Ser86 is the signature residue of this target, an acyl carrier protein from Cyanidiaceae, being the serine that carries the phosphopantetheine arm in this family. It shares a helix with hydrophobic Leu87, Val90 and Met94, amid many acidic side chains.

Target sequence: MTLITVARSVARLLRLGKQNSFGFCRRDGVAGSRDWSAEAGSGGSIYLDRNQVLERVLNVVRNFEKVDASKVTPDAHFVKDLALDSLDTVELVMAFEDEFAIEIPDAAAEKILSVADAVEYVANNAHAK

Starting binder sequence: SPDEEEIARMAAEAEQNEELMRKFPRFQVLLRRYGGSRRRRRKLIRRFRRIVNRRMAEAAAAQ

Predicted complex (target, then binder):
Amino acid sequence: MTLITVARSVARLLRLGKQNSFGFCRRDGVAGSRDWSAEAGSGGSIYLDRNQVLERVLNVVRNFEKVDASKVTPDAHFVKDLALDSLDTVELVMAFEDEFAIEIPDAAAEKILSVADAVEYVANNAHAK
Amino acid sequence: SPDEEEIARMAAEAEQNEELMRKFPRFQVLLRRYGGSRRRRRKLIRRFRRIVNRRMAEAAAAQ
């Protein structure tokens, strides 16, 4: 008789809209619309997603001690744009091999001179992880 | 024994690495970072020497 009546009064106030602003959130309306960031996708290709490769390559280059992170772009040339030495490219290629768990042949390694070159090689490598 | 021959090859490779570390302090940093595997160390040495030689040739030819 006494304590249970308080709970009823609170429920009625919630329906007046002052505290009833949540009825929409549980529906979302787009439950089937696939807001997927399907990064858990072992979904089909043995190749890494090109955007994911780009992000990882950029991260490796930005963490390089001699590189100004603000200059690192998807098209940045290691020597021309990042002011790296040609010896620095040896280090970067070794870092890419470690990041993606691959082995890059020396001939291909000599052709990796920009962020775009690294992304292209890694994205087309079936062994990249 | 096969082990002695392997050790001798490793010692010769280490001597070449020490020469590069003396001439190019940068190489020592690379060797510490990537030289944990013998295969990776050899790859590093070969790529490093190749770039150094190319830089010398390009600098001479750029005139």

The 63-residue binder faces this site with its second and third helices. Each mutant is made from the best binder so far, called the reference, and compared with it. All structures and outcomes here are computed predictions, untested by experiment.

## Mutant 1

Is the effect of R55I on affinity positive, negative, or null?

Prediction: Null. The binder's Arg55, in helix 3, forms a salt bridge with target Asp85 and rests against Leu87. Isoleucine makes no lasting contact, so those interactions appear dispensable. The starting binder remains the reference.

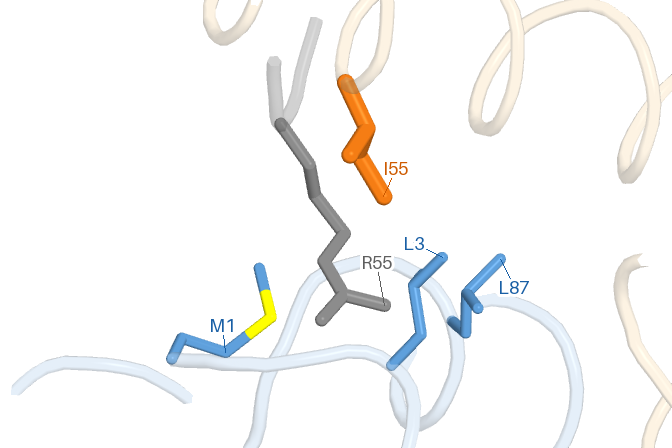
R55I near target Met1, Leu3 and Leu87, with the old side chain gray, the new one orange and target residues blue. Dashes in these pictures mark polar contacts in a single prediction; the text goes by what most predictions agree on, which may be fewer bonds.

## Mutant 2

Would you expect L30V to loosen this binder's hold on the target?

Prediction: No, it tightens it. In helix 2, Leu30 touches target Glu91, while the shorter valine touches Leu87 too. The binder's Phe27 and Leu44 gain contact with target Leu87 and Val90 respectively, although its Ile51 loses both. This repacking may explain the gain, and the mutant becomes the reference.

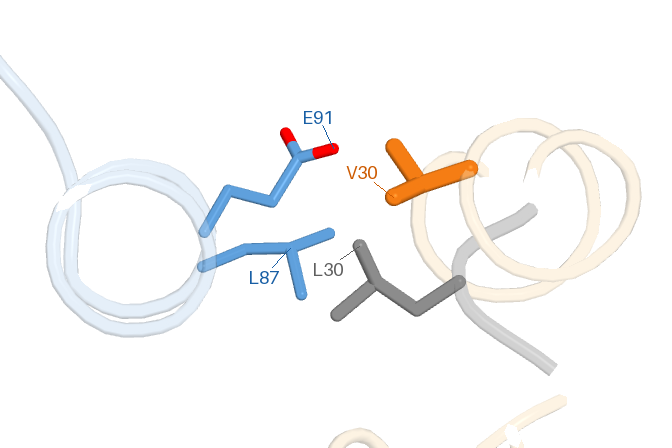
L30V with target Leu87 and Glu91.

## Mutant 3

Compared with the reference, does V30R/K43I/R55V bind better?

Prediction: Yes, binding improves. Arg30 trades valine's contact with target Leu87 for salt bridges to Glu65 and Glu91. In helix 3, Ile43 stays against target Met94 but cannot pair with Glu97, and Val55 gives up a hydrogen bond to target Ser86. The new salt bridges plausibly help, though the mutations are not separated here. All three carry forward.

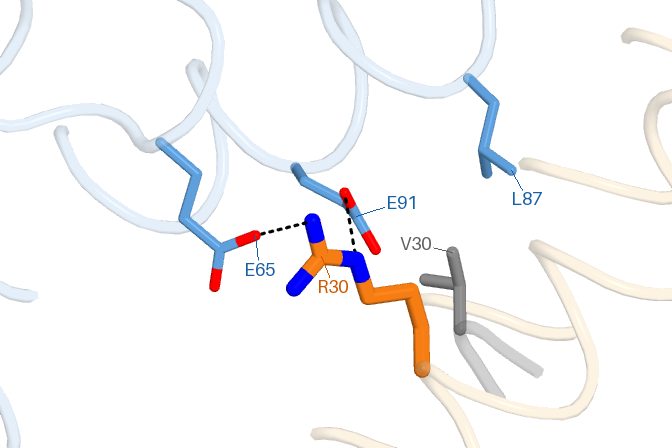
V30R with target Glu65, Leu87 and Glu91.

## Mutant 4

Is the effect of R30L on affinity positive, negative, or null?

Prediction: Strongly negative. Leucine still touches target Glu91 but has no charge to pair with it or Glu65. The binder's Lys23 also parts from target Asp85. This particular reference seems to depend on Arg30, which stays.

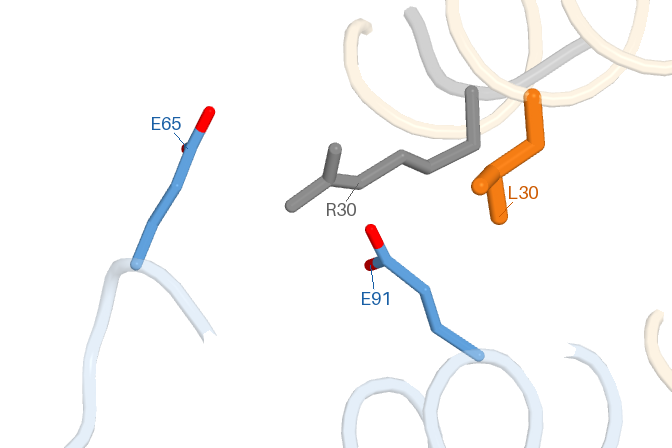
R30L with target Glu65 and Glu91.

## Mutant 5

Would you expect R39E/I43K/V55I to loosen the binder's hold?

Prediction: Yes, considerably. Position 39, in helix 3, goes from a salt bridge with target Glu103 to a like charge beside it. Lys43 regains target Glu97 and Ile55 touches target Leu13, but the binder shifts and its Lys23 leaves Asp85. Repulsion might contribute, but no mutation can be singled out. The reference stands.

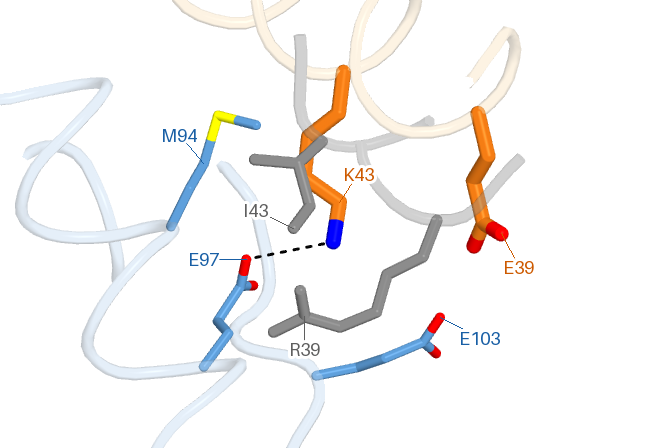
I43K and R39E with target Met94, Glu97 and Glu103.

## Mutant 6

Does R33K/R40W/R47L improve on the reference's binding?

Prediction: No, binding declines sharply, and no reliable bound arrangement emerges. In the reference, the binder's Arg33 pairs with target Glu65 and its Arg40 with Asp98. Its Arg47, in helix 3, lies against target Val90, pairs with Glu97 and Asp106, and hydrogen-bonds to the Ile104 backbone. Leucine and tryptophan cannot form salt bridges, a likely reason. Nothing carries forward.

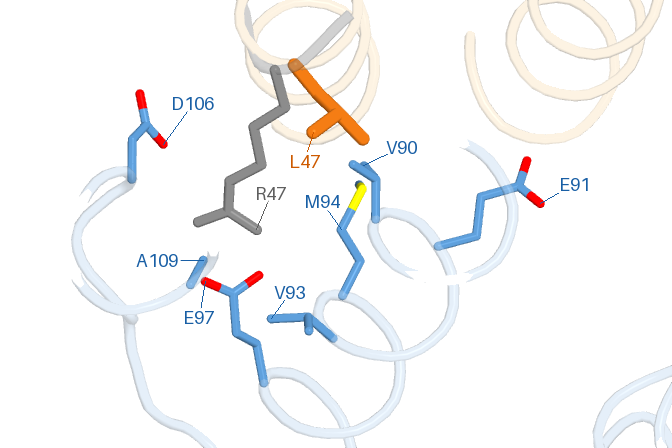
R47L overlaid on the reference pose, near target Val90, Glu97 and Asp106.

## Mutant 7

Is the effect of F27L/R46K/R47Y on affinity positive, negative, or null?

Prediction: Strongly negative, with the binder's placement uncertain. Phe27 only grazes target Leu87, and lysine preserves the charge that Arg46 offers target Asp106. Suspicion therefore falls on Tyr47, which lacks arginine's charge. The reference is kept.

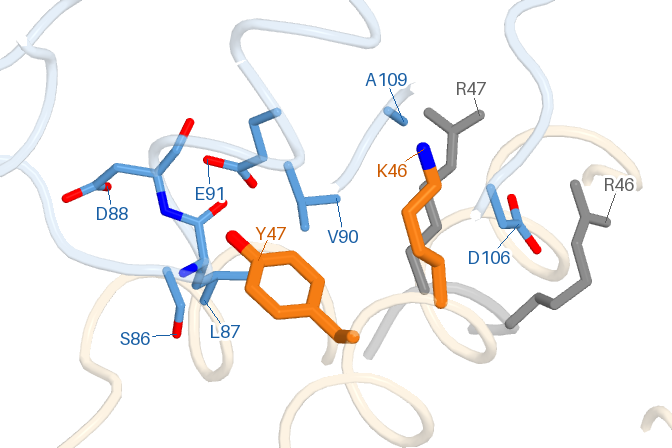
R47Y and R46K overlaid on the reference pose, near target Val90, Glu91 and Asp106.

## Mutant 8

Would you expect R26N to loosen the hold?

Prediction: Yes, greatly. Arg26, in helix 2, pairs with target Asp85 and Asp88 and leans on Leu87, despite the like charge of target Lys66 nearby. Short, neutral asparagine keeps none of these contacts, and the binder moves. This single mutation suggests that Arg26 is an anchor, and it stays.

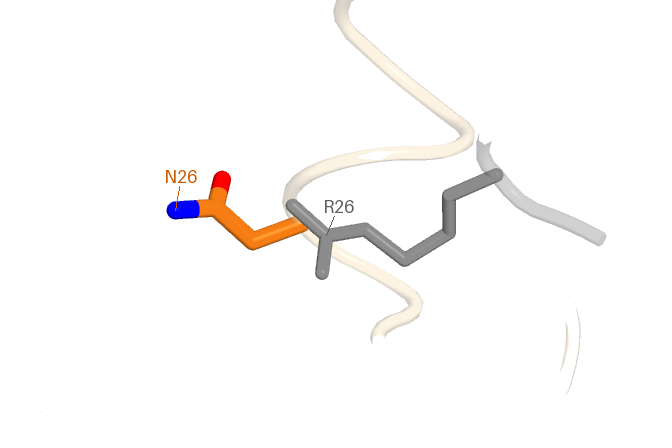
R26N, with no target residue close enough to draw.

## Mutant 9

Compared with the reference, does Q16E/I43K bind better?

Prediction: No, binding falls steeply. Position 16, in helix 1, makes no persistent contact either way. Lys43 adds salt bridges to target Glu97 and Glu103, yet the binder shifts, pulling its Lys23 from Asp85 and its Arg26 from Asp88. The local contacts do not explain that shift. The reference is unchanged.

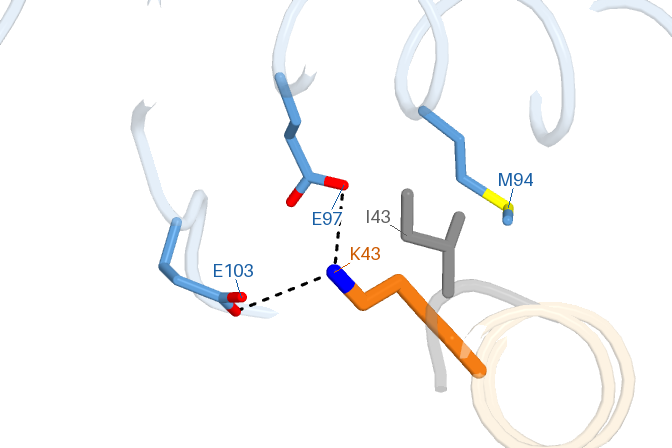
I43K with target Met94, Glu97 and Glu103.

## Mutant 10

Is the effect of R39H/R47K/R54A on affinity positive, negative, or null?

Prediction: Strongly negative, leaving no dependable model of the complex. Arg39 pairs with target Glu103 in the reference, while Arg54 merely brushes target Ser86 and Glu110. Lys47 keeps the charge but lacks arginine's broad hydrogen-bonding head, which may matter among target Glu97, Ile104 and Asp106. The mutant is discarded.

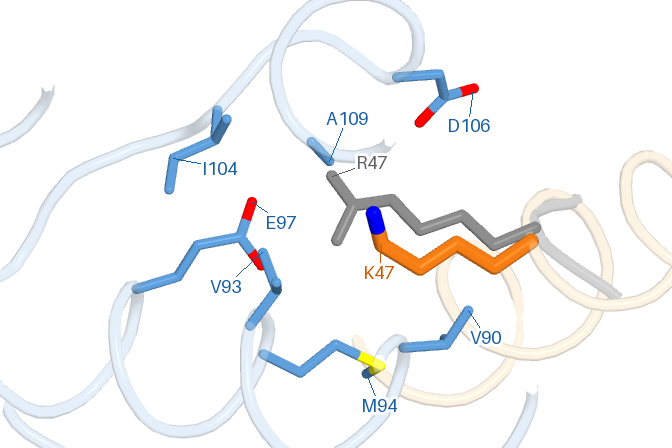
R47K overlaid on the reference pose, near target Glu97, Ile104 and Asp106.

## Mutant 11

Would you expect Y34N/R39M/I51S to loosen the hold?

Prediction: Yes, severely, and the binder finds no convincing position. In the reference, Tyr34 covers target Met94, and Ile51 sits against target Ser86 and Val90. Small polar replacements probably strip away this packing, while Met39 cannot pair with target Glu103. None is retained.

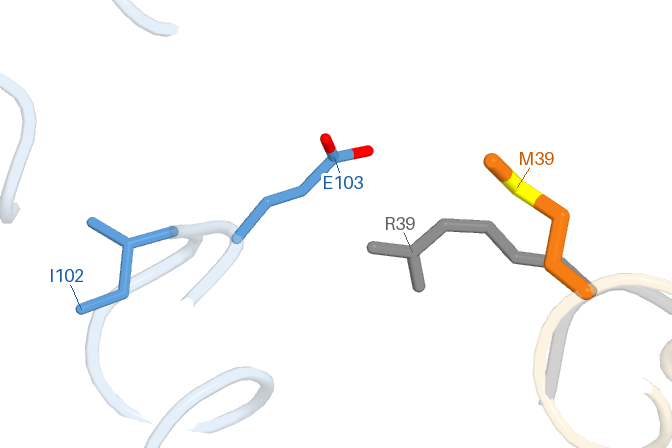
R39M overlaid on the reference pose, near target Ile102 and Glu103.

## Mutant 12

Does R26K/R30K/R47W improve on the reference's binding?

Prediction: No, binding is far weaker and the pose unresolved. The lysines keep their charge but shorten the reach toward target Asp85, Asp88 and Glu91. Bulky, neutral Trp47 cannot pair with target Glu97 or Asp106. Any of these could be responsible, and the reference stands.

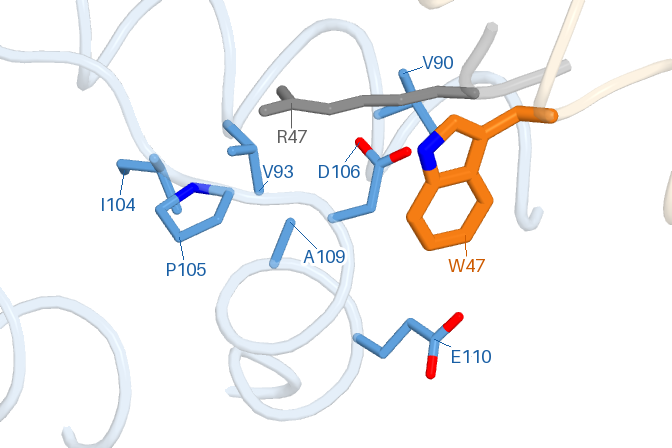
R47W with target Val90, Ile104 and Asp106.

## Mutant 13

Is the effect of L44H/R54K on affinity positive, negative, or null?

Prediction: Strongly negative, with no trustworthy docking. Leu44, in helix 3, nestles against target Met94, where polar histidine is probably a poor fit. R54K conservatively alters a marginal contact and seems the less likely cause. Both are dropped.

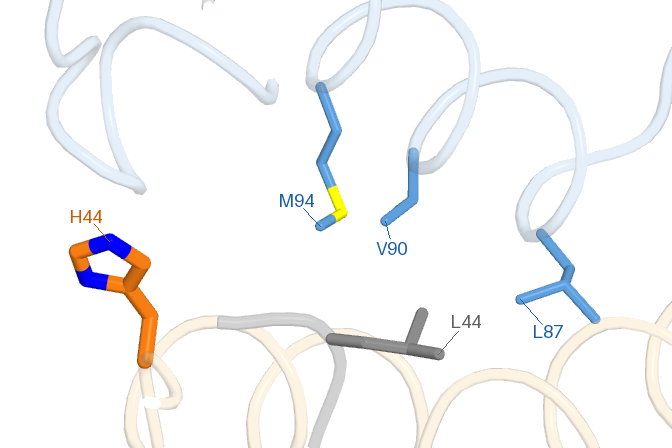
L44H overlaid on the reference pose, near target Leu87, Val90 and Met94.

## Mutant 14

Would you expect E18P/I43K to loosen the hold?

Prediction: No, it tightens it. Like isoleucine, Lys43 lies against target Met94, and it adds salt bridges to Glu97 and Glu103. Position 18 stays clear of the target, though proline might steady the start of helix 2. Since Lys43 also appears in mutants 5 and 9, its companions seem to matter. This mutant becomes the reference.

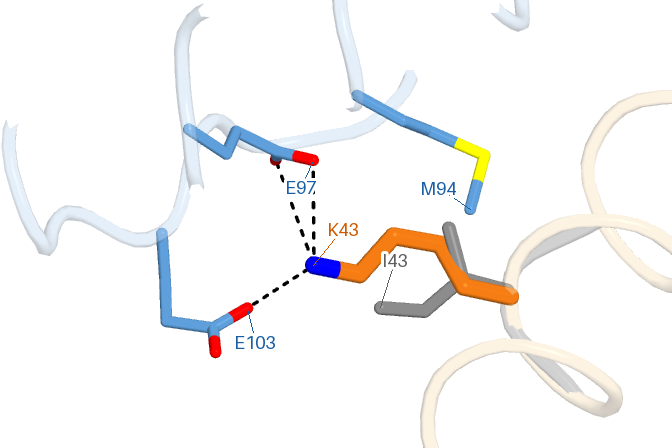
I43K with target Met94, Glu97 and Glu103.

## Mutant 15

Compared with the new reference, does Q16E/R30L/R39E bind better?

Prediction: No, binding is on a par. Leu30 loses the salt bridge to target Glu91 but meets Leu87, as do the binder's Phe48 and Ile51. This packing may offset both that loss and the placing of Glu39 near target Glu103. Glu16 stays off the interface. Leu30 is thus tolerated here, unlike in mutant 4, but the reference stays.

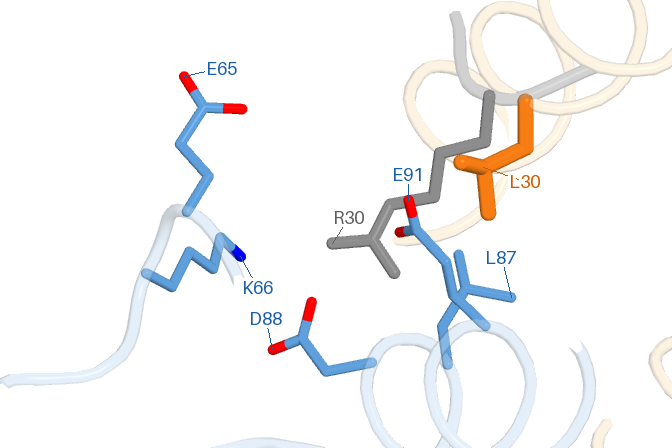
R30L with target Glu65, Leu87 and Glu91.

## Mutant 16

Is the effect of K23N/Y34R/R46T on affinity positive, negative, or null?

Prediction: Strongly negative. Asn23 and Thr46 scarcely reach target Asp85 and Asp106, where their predecessors form salt bridges, and Arg34 abandons tyrosine's contact with target Met94. Losses across both helices probably add up. The reference is kept.

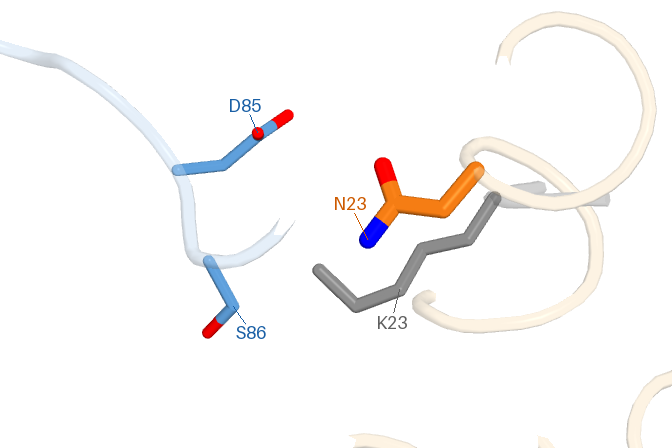
K23N with target Asp85 and Ser86.

## Mutant 17

Would you expect K23W/R26W to loosen the hold?

Prediction: Yes, greatly. Trp23 touches target Ser86 and Trp26 skims Leu87, but the salt bridges from these positions to Asp85 and Asp88 disappear. Aromatic bulk seems a poor substitute for positive charge here. Neither carries forward.

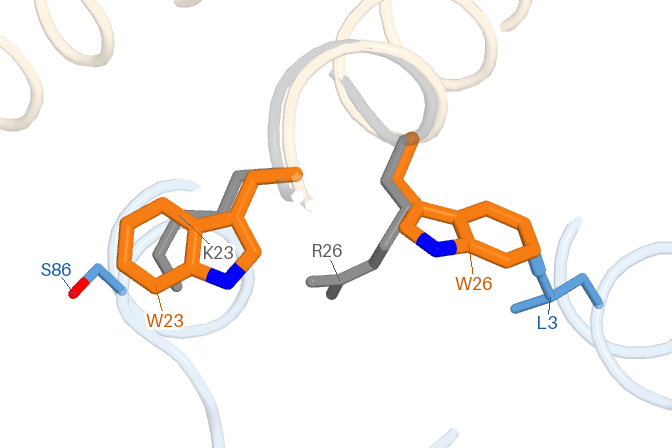
R26W and K23W with target Leu3 and Ser86.

## Mutant 18

Does R26K/Y34R/K43R improve on the reference's binding?

Prediction: No, binding declines sharply. Lys26 retains target Asp85 but loses Asp88 and Leu87. Arg34 again leaves target Met94, Arg43 swaps target Glu103 for Asp98, and the binder shifts. Added positive charge apparently cannot make up for lost fit. The reference stands.

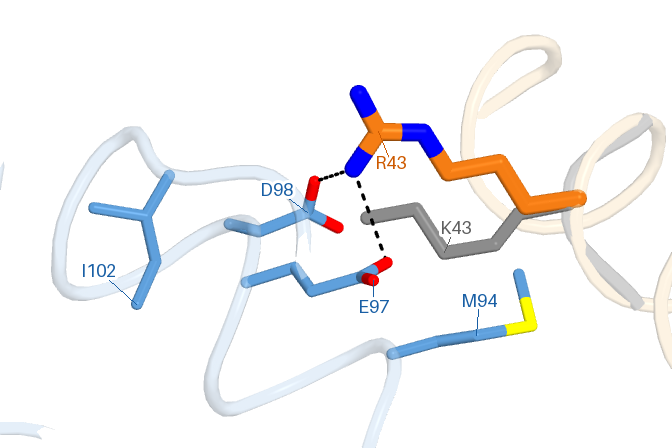
K43R with target Met94, Glu97 and Asp98.

## Mutant 19

Is the effect of R22E/R30L/R39E on affinity positive, negative, or null?

Prediction: Positive. Leu30 exchanges its salt bridge with target Glu91 for packing against Leu87, joined by the binder's Ile51. Glu39 lies near target Glu103, and Glu22, replacing an unengaged arginine in helix 2, near target Asp85. This mutant differs from mutant 15 only in having R22E instead of Q16E, and the contacts do not explain why it fares better. It becomes the reference.

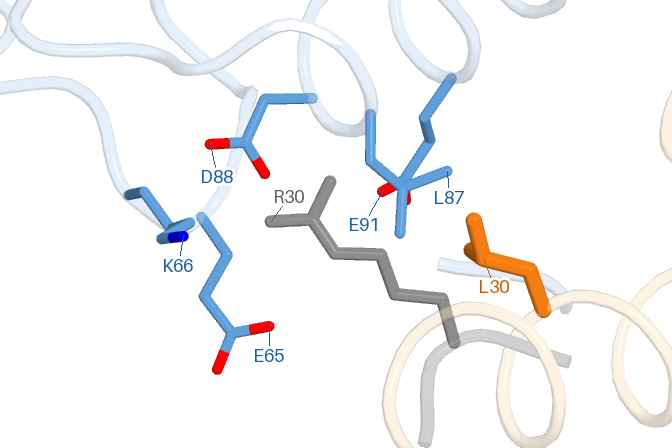
R30L with target Glu65, Leu87 and Glu91.

## What the target wants

Mutant 19 is the best design overall, with a confidently modelled interface and far better predicted binding than the start. Its net changes are E18P/R22E/R39E/R55V.

Final binder sequence: SPDEEEIARMAAEAEQNPELMEKFPRFQVLLRRYGGSRERRRKLIRRFRRIVNRVMAEAAAAQ

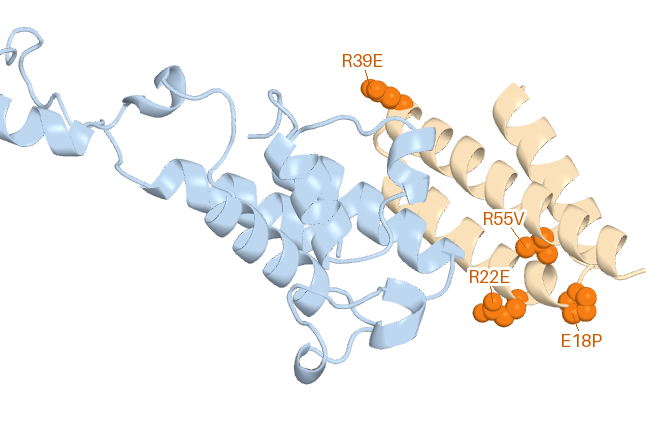
The final complex, with the target pale blue, the binder pale orange and side chains that differ from the start as orange spheres.

The predictions favor a hydrophobic center bordered by well-placed positive charges. Binder Tyr34 and Leu44 cover target Met94, while binder Leu30, Phe48 and Ile51 gather around target Leu87.

At the border, they favor arginine at binder position 26, facing target Asp85 and Asp88, and at 47, reaching target Glu97, Asp106 and the Ile104 backbone. Every mutant replacing either fares much worse, even with lysine, although position 47 is never changed alone. Binder Lys23, Arg33, Arg40, Lys43, Arg46, Arg50 and Arg54 pair with further target acids, from Asp85 to Glu110.

The best choice at binder positions 30 and 43 depends on the surrounding sequence, position 55 needs no charge, and 22 and 39 can accept glutamate. The predictions argue against replacing Arg26 or Arg47, removing the charge at 23, or putting polar substitutes at 34, 44 and 51.